Substitutions in a nanobody modelled against a bacterial YCII-related domain-containing protein

The surface covered by the nanobody was a largely helical patch of the YCII-related domain-containing protein, where acidic and polar side chains surrounded a leucine and a valine. Two arginines lay alongside, one on a strand and one in a loop. All structures and binding outcomes described here came from computational prediction, not from measurement.

Target sequence: MYIVSLNYTAPLEKIDNLLEEHVQFLHAKYEAGIFIASGRKVPRTGGVIMARGCDLETLRAHLAEDPFHREQAATYEITEFSPTMTAAGFEALKD

Starting nanobody sequence: DVQLQASGGGSVQAGGSLRLSCVASQNNIEGNLMGWYRQVPGSQRERVALILGDLTVYAGSVEGRFTISRDNAKNSIYLQMNNLKPEDSAVYYCRAFVKRFYWGQGTQVTVSS

Structure prediction before any mutation:
């Protein structure tokens, strides 16, 4: 499983102008089964994406389709981990 | 598919106020990206305001005068429009992203000087 930490590198005005296209991108990757969850960081400095079902090279290709990536509006840090423990009701997250 | 029903348009004098409403046919619109656009004849629709969770975004021309809000219990978003100007006259459309983008039918806002 991957944790993608994206950090904005552009003013929030530019981020806001790309927001609709970014949400459309996220949804396409939810439908493809690659993204599990995502959200904004608190405070609003970027976002976090949970992903699985592909290798790191393939994940980087998916992230390159993000309008934030295309417009050089964010940087992406990827951490891979193996989810071996979950709370009850979240067993689908396990390896 | 989602159906969006916009209402609340009308005629007001400059400096006046109106409140637009948009009701979604699908429940649980919480967390979905929604917003308001406007269009004058012969121009493209322009973004007025967006809401995504607790995030609100405004066009510069309306910032400080318009407020977008959401009522999850009524599956609705609103646009409170204060200090209206003649240049705010347009057909106002609501828009939602639920797996794809959907448009509501427009509601006419007319601001007379």
């Amino acid at each position: 499983m991957y944790i993608v930490s994206l950090n904005y590198t552009a003013p929030l005005e530019k981020i806001d102008n790309l927001l609709e296209e970014h949400v459309q991108f996220l949804h396409a990757k939810y439908e493809a089964g690659i993204f599990i969850a995502s959200g904004r960081k608190v405070p609003r400095t970027g976002g976090v994406i949970m992903a699985r079902g592909c290798d790191l090279e393939t994940l980087r290709a998916h992230l390159a389709e993000d309008p934030f990536h295309r417009e050089q509006a964010a940087t992406y840090e990827i951490t891979e981990f193996s989810p071996t423990m979950t709370a009850a009701g979240f067993e689908a997250l396990k390896d | 598919d989602v159906q969006l029903q916009a209402s609340g348009g009308g005629s007001v004098q400059a400096g006046g106020s109106l409140r637009l409403s948009c009701v979604a046919s699908q429940n649980n619109i919480e967390g979905n990206l929604m917003g308001w656009y406007r269009q004058v004849p012969g121009s493209q629709r322009e973004r007025v305001a967006l809401i995504l969770g607790d995030l609100t975004v405004y066009a510069g021309s309306v910032e400080g005068r318009f407020t977008i809000s959401r009522d999850n219990a009524k599956n609705s978003i609103y646009l409170q429009m204060n200090n209206l100007k003649p240049e705010d006259s347009a057909v106002y459309y609501c828009r939602a992203f639920v797996k794809r983008f959907y448009w509501g039918q427009g509601t006419q806002v007319t601001v007379s000087s």

Residues are numbered sequentially along each chain, not by an antibody scheme. Every substitution was in the binder. Each design was built on and compared with the template, meaning the best design up to that point, initially the starting nanobody.

1. V57→G + R95→K changed a CDR2 valine that rested against target D16 and a CDR3 arginine that formed a salt bridge with target E20. Predicted affinity was much lower, and the template was kept. The complex could not be modelled with confidence. Glycine offers no side chain for packing, and lysine keeps the charge but lacks arginine's forked hydrogen-bonding group; either change could have been responsible.

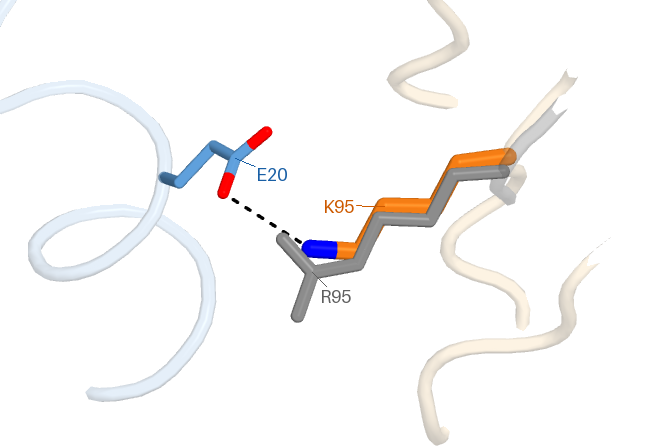
Binder R95→K beside target E20, with the old side chain in gray, the new one in orange and the target in blue. These views use one predicted model apiece and draw its polar contacts as dashes; the discussion ignores those that don't recur across predictions.

2. L52→Y replaced a CDR2 leucine that lay against target L19 and hydrogen-bonded through its backbone to target R40. Predicted affinity was essentially unchanged, so the substitution was not adopted. The tyrosine reached both L19 and V23 of the target, but the backbone bond was absent, and the gain and loss may have cancelled.

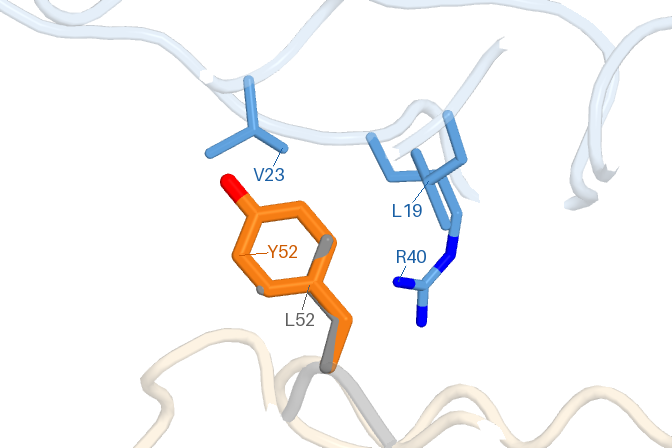
Binder L52→Y with target L19, V23 and R40.

3. L52→Y + V57→R paired the same tyrosine with a replacement for the valine next to target D16. The combination was computed to be strongly unfavorable and was discarded. Binder Y52 touched target L19 and V23 and kept the backbone bond to R40. Binder R57 formed a salt bridge with target D16 but also came close to target R44, and binder L50 lost contact with target E20. Since the tyrosine alone was neutral, the arginine was the likely cause, perhaps because repulsion from R44 outweighed the new ion pair.

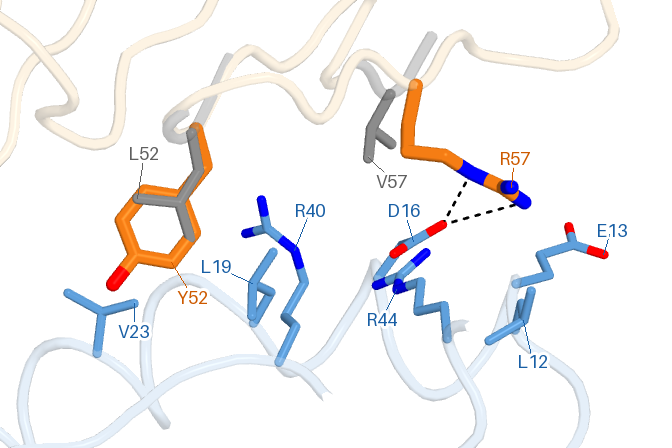
Binder L52→Y + V57→R with target residues including D16, L19, V23, R40 and R44.

4. L33→N + V57→N put amides in place of the CDR1 leucine that covered target E20 and V23 and the valine that met target D16. Predicted affinity fell sharply, and the template stood. No reliable binding orientation emerged. Making two nonpolar contacts polar may have weakened the packing, though their separate effects were unknown.

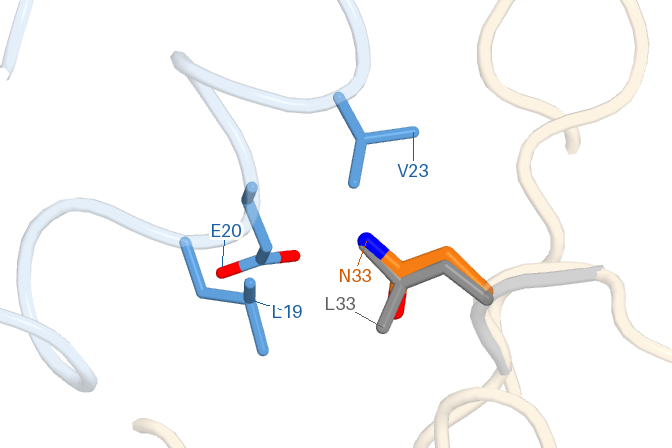
Binder L33→N, overlaid on the template's pose, with target L19, E20 and V23.

5. L33→I + L52→G + F97→Y altered all three CDRs. Binder L33 had touched target E20 and V23, binder L52 target L19 and R40, and binder F97 target V23, Q24 and H27. The set was computed to be highly unfavorable and was dropped. The model left the binder's placement uncertain, so altered branching, a missing side chain and an added hydroxyl all remained possible causes.

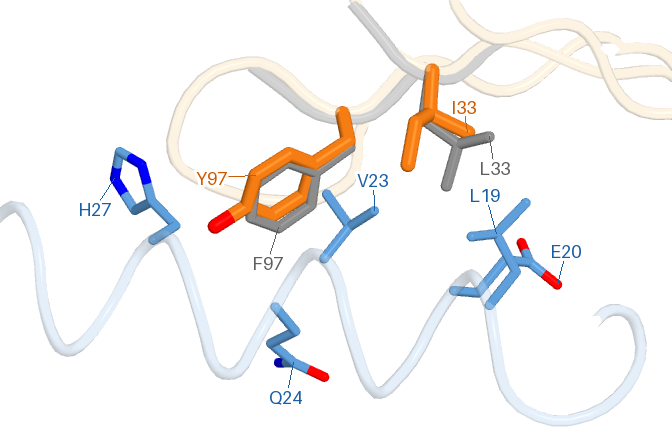
Binder F97→Y and L33→I, overlaid on the template's pose, with target L19, E20, V23, Q24 and H27.

6. F97→V shortened the CDR3 side chain that spanned target V23, Q24 and H27. Predicted affinity was lower, and the phenylalanine stayed. The valine sat against target E20, V23 and Q24 but did not reach H27. Elsewhere, binder N32 gained a hydrogen bond to target H27, binder L33 met target L19, and binder K99 formed a salt bridge with target E31. These additions apparently did not make up for the ring.

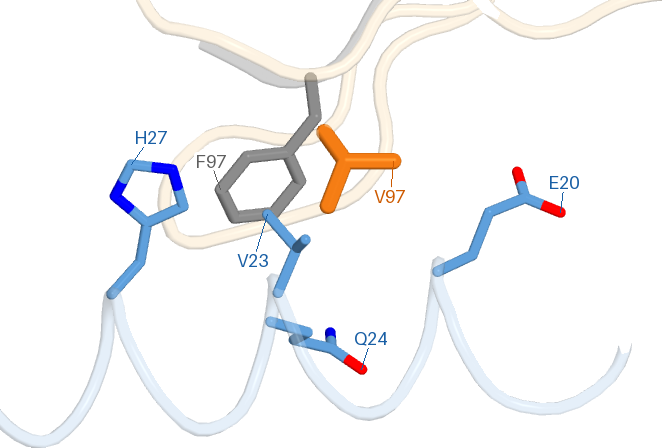
Binder F97→V with target E20, V23, Q24 and H27.

7. F97→S exchanged the same ring for a small polar group. This was computed to be unfavorable, and the template remained. The serine hydrogen-bonded to target Q24, and the backbones of binder S97 and V98 bonded to target H27. Polar bonds that compete with water probably repaid too little of the lost nonpolar packing.

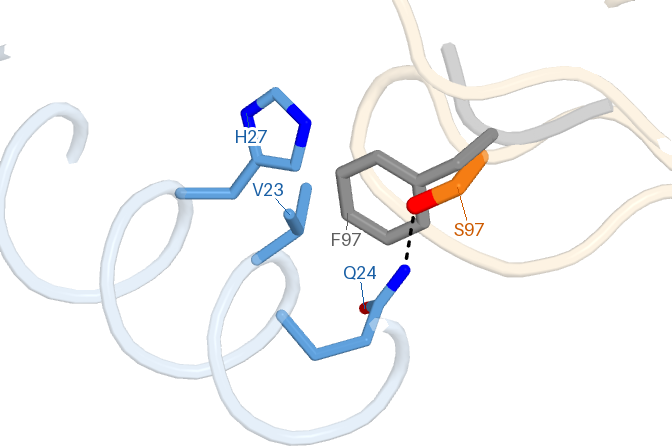
Binder F97→S with target V23, Q24 and H27.

8. G31→N + F97→V + V98→F combined the valine from design 6 with changes at CDR1 and CDR3 positions that had made no consistent contact with the target. Predicted affinity was higher, and this design became the template. Binder V97 packed as in design 6, while F98 only grazed target Q24 and H27. The backbone of binder N31 bonded to target H27, as did binder N32. Binder L33 gained contact with target L19, and binder R95 settled against target E20 while L50 left it. Because F97→V alone had lowered predicted affinity, the gain depended on one or both accompanying substitutions, possibly through better engagement of H27.

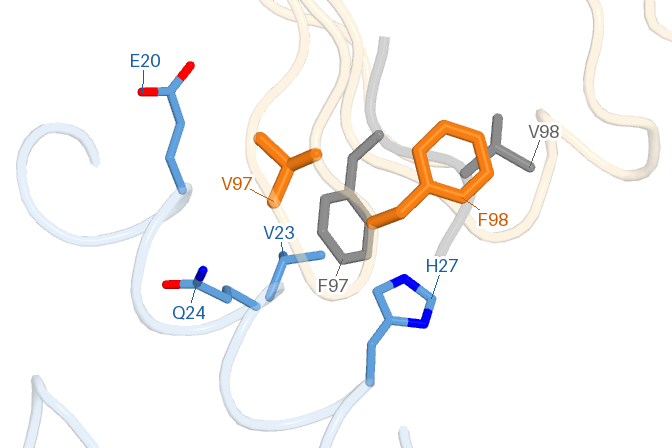
Binder F97→V and V98→F with target E20, V23, Q24 and H27.

9. D54→E + V97→M lengthened the CDR2 aspartate paired with target R40 and the valine seated on target E20, V23 and Q24. Predicted affinity was far lower, and the pair was set aside. The glutamate merely brushed R40, without a salt bridge, and the methionine lay on target Q24 and H27. Binder Y37 and L50 gained packing against target E20, but both CDR1 bonds to target H27 disappeared, along with the contact between binder L33 and target L19. Either longer side chain may have shifted the fit.

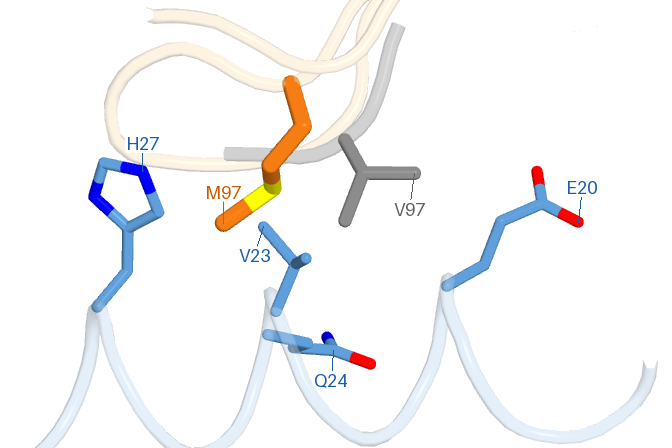
Binder V97→M with target E20, V23, Q24 and H27.

10. D54→Y + V97→N again changed the partner of target R40 and the valine over target E20, V23 and Q24. The substitutions were computed to be very unfavorable, leaving the template as it was. No dependable complex was obtained. Loss of the negative charge and loss of nonpolar packing were both plausible explanations.

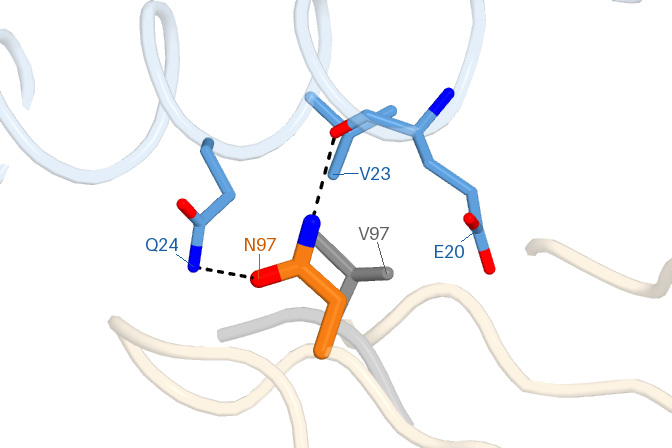
Binder V97→N with target E20, V23 and Q24.

11. L55→A trimmed the CDR2 leucine that lay against target R40 and R44. Predicted affinity dropped steeply, and the leucine was retained. Alanine made only marginal contact with target R40, which also lost its salt bridge to binder D54 and its bond to the backbone of binder L52. Binder R47 gained contact with target D16. The leucine probably both packed against the arginines and held its loop in position for those polar bonds.

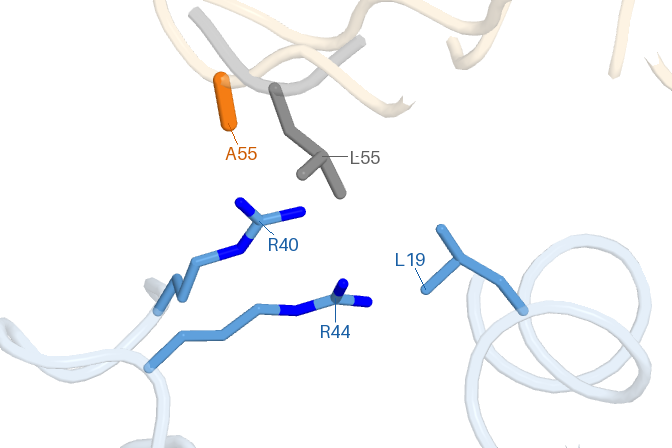
Binder L55→A with target L19, R40 and R44.

12. L33→W + L55→M replaced two leucines, the first now covering target L19, E20 and V23 and the second touching target R40 and R44. Predicted affinity was much lower, and neither change was kept. The binding mode was unresolved. Tryptophan may have crowded the helix, although the more flexible methionine could also have contributed.

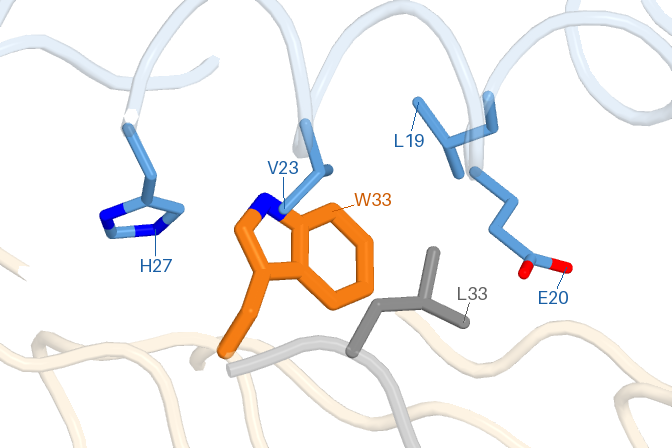
Binder L33→W with target L19, E20, V23 and H27.

13. L52→Y was revisited in the current template, where the leucine's only steady interaction was its backbone bond to target R40. The substitution was computed to be favorable and was carried forward. Tyrosine preserved that bond and added packing against target L19 and V23. Binder L50 regained target E20, and target H27 gained a backbone bond from binder V97 and packing from binder F98, while losing the bond from binder N31. Unlike in design 2, the ring seemed to supply nonpolar contact that the leucine was no longer making, without costing the bond to R40.

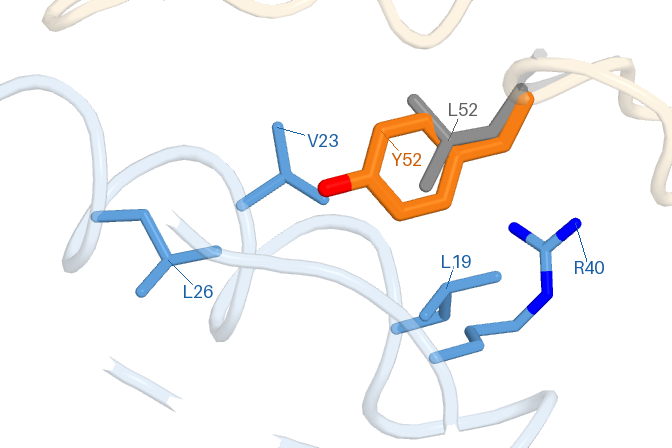
Binder L52→Y with target L19, V23, L26 and R40.

14. L50→M + F98→A changed a CDR2 leucine touching target E20 and the phenylalanine against target H27. Predicted affinity rose, making this the new template. Methionine lay against target D16 and L19, and alanine still touched H27. The backbone bond from binder N31 to H27 returned, those from binder N32 and V97 were lost, and binder Y52 no longer touched target L19. Methionine's reach may have suited this end of the helix, and the ring at binder position 98 appeared dispensable, but neither substitution was tested alone.

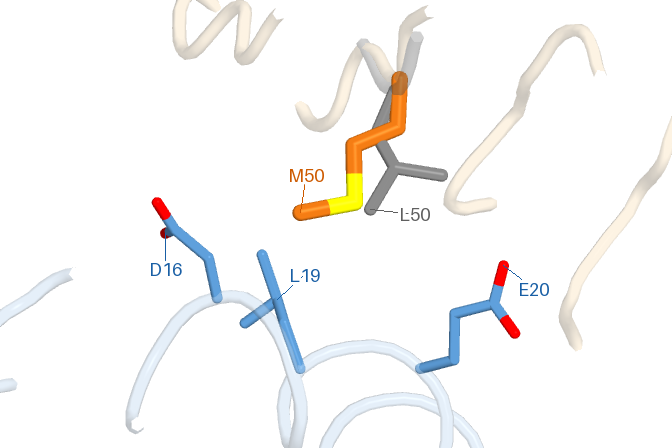
Binder L50→M with target D16, L19 and E20.

15. L33→M gave an unbranched side chain to the position covering target L19, E20 and V23. It was computed to be strongly unfavorable and was not kept. Methionine touched the same three residues, binder R47 gained a hydrogen bond to the backbone of target D16, and binder V97 lost target Q24. These modest differences did not explain so large a drop; leucine's particular shape may have mattered.

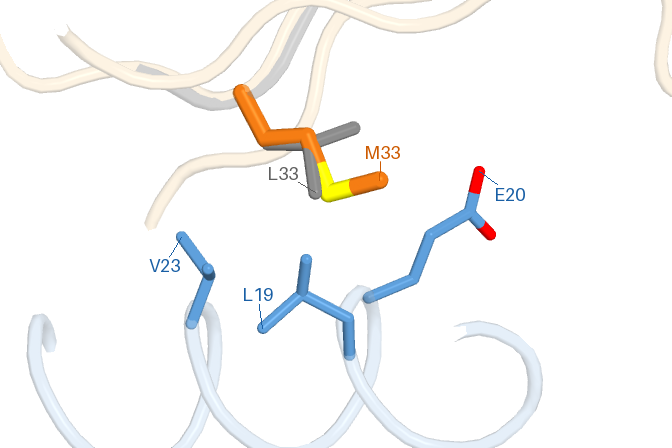
Binder L33→M with target L19, E20 and V23.

16. N32→S + L33→K altered an asparagine that by now only skimmed target H27 and the leucine over target L19, E20 and V23. Predicted affinity was far lower, and the template was unchanged. The model gave no trustworthy arrangement of the chains. Despite the nearby acidic E20, lysine may have been ill suited to the nonpolar L19 and V23, though a role for the serine could not be excluded.

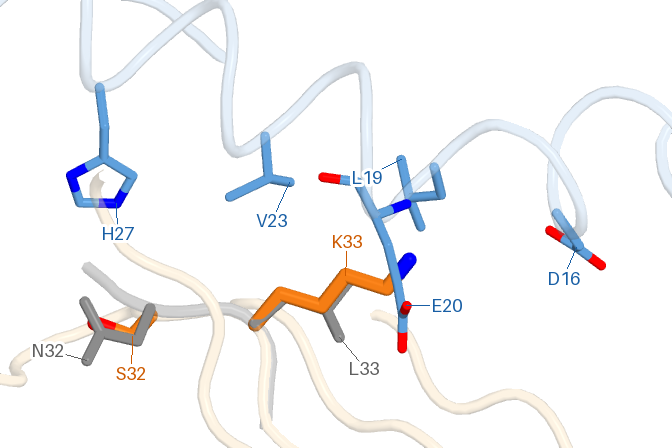
Binder N32→S + L33→K, overlaid on the template's pose, with target D16, L19, E20, V23 and H27.

17. L33→F + Y52→D + V97→I changed three binder residues that all touched target V23, with L33 also meeting target L19 and E20, and V97 target E20 and Q24. Together they were computed to be highly unfavorable and were discarded. Phenylalanine and isoleucine kept their predecessors' partners, while aspartate exchanged V23 for a salt bridge and a backbone bond to target R40. Binder R47 bonded to the backbone of target D16. However, binder N31 and A98 lost target H27, and binder K99 lost its backbone bond to target Q24. The bulkier side chains may have displaced the loops, or the tyrosine's packing may have been missed.

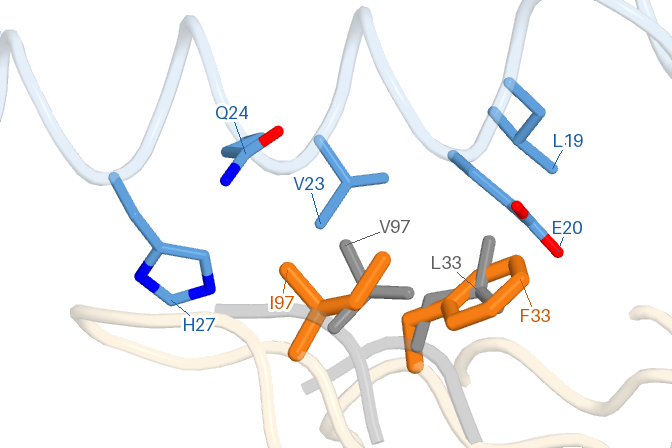
Binder V97→I and L33→F with target L19, E20, V23, Q24 and H27.

Design 14 was the best overall, carrying G31→N + L50→M + L52→Y + F97→V + V98→A. Its interface was modelled with confidence, and its predicted affinity was much higher than that of the starting nanobody.

Final nanobody sequence: DVQLQASGGGSVQAGGSLRLSCVASQNNIENNLMGWYRQVPGSQRERVAMIYGDLTVYAGSVEGRFTISRDNAKNSIYLQMNNLKPEDSAVYYCRAVAKRFYWGQGTQVTVSS

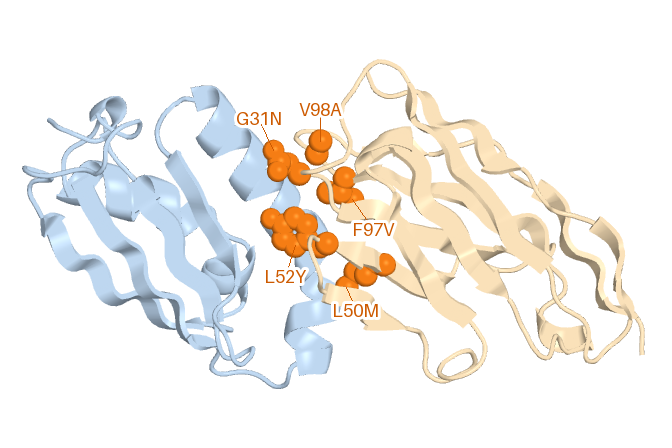
The final complex, with the target in pale blue, the binder in pale orange and side chains that differ from the start as orange spheres.

The predictions favored a closely fitted nonpolar cover for target L19 and V23, supplied by binder L33, M50, Y52 and V97. Leucine was preferred at position 33, where every design with a replacement had much lower predicted affinity, although only methionine was tested alone. Tyrosine at 52 and valine at 97 were favored only alongside other substitutions.

Around this core, the favored design gave target E20 a salt bridge from binder R95 and a hydrogen bond from framework Y37, with binder F101 packed against target E20, E21 and Q24. Framework R47 bonded to target N17, binder N31 and A98 met target H27, and binder K99 paired with target E31. Near the target's arginines, the predictions favored a short acid at binder position 54 for R40, leucine at 55 against R44, and valine at 57 against D16. They argued against truncating binder L55, placing a positive charge near target R44, and trading nonpolar packing on the helix for extra polar bonds.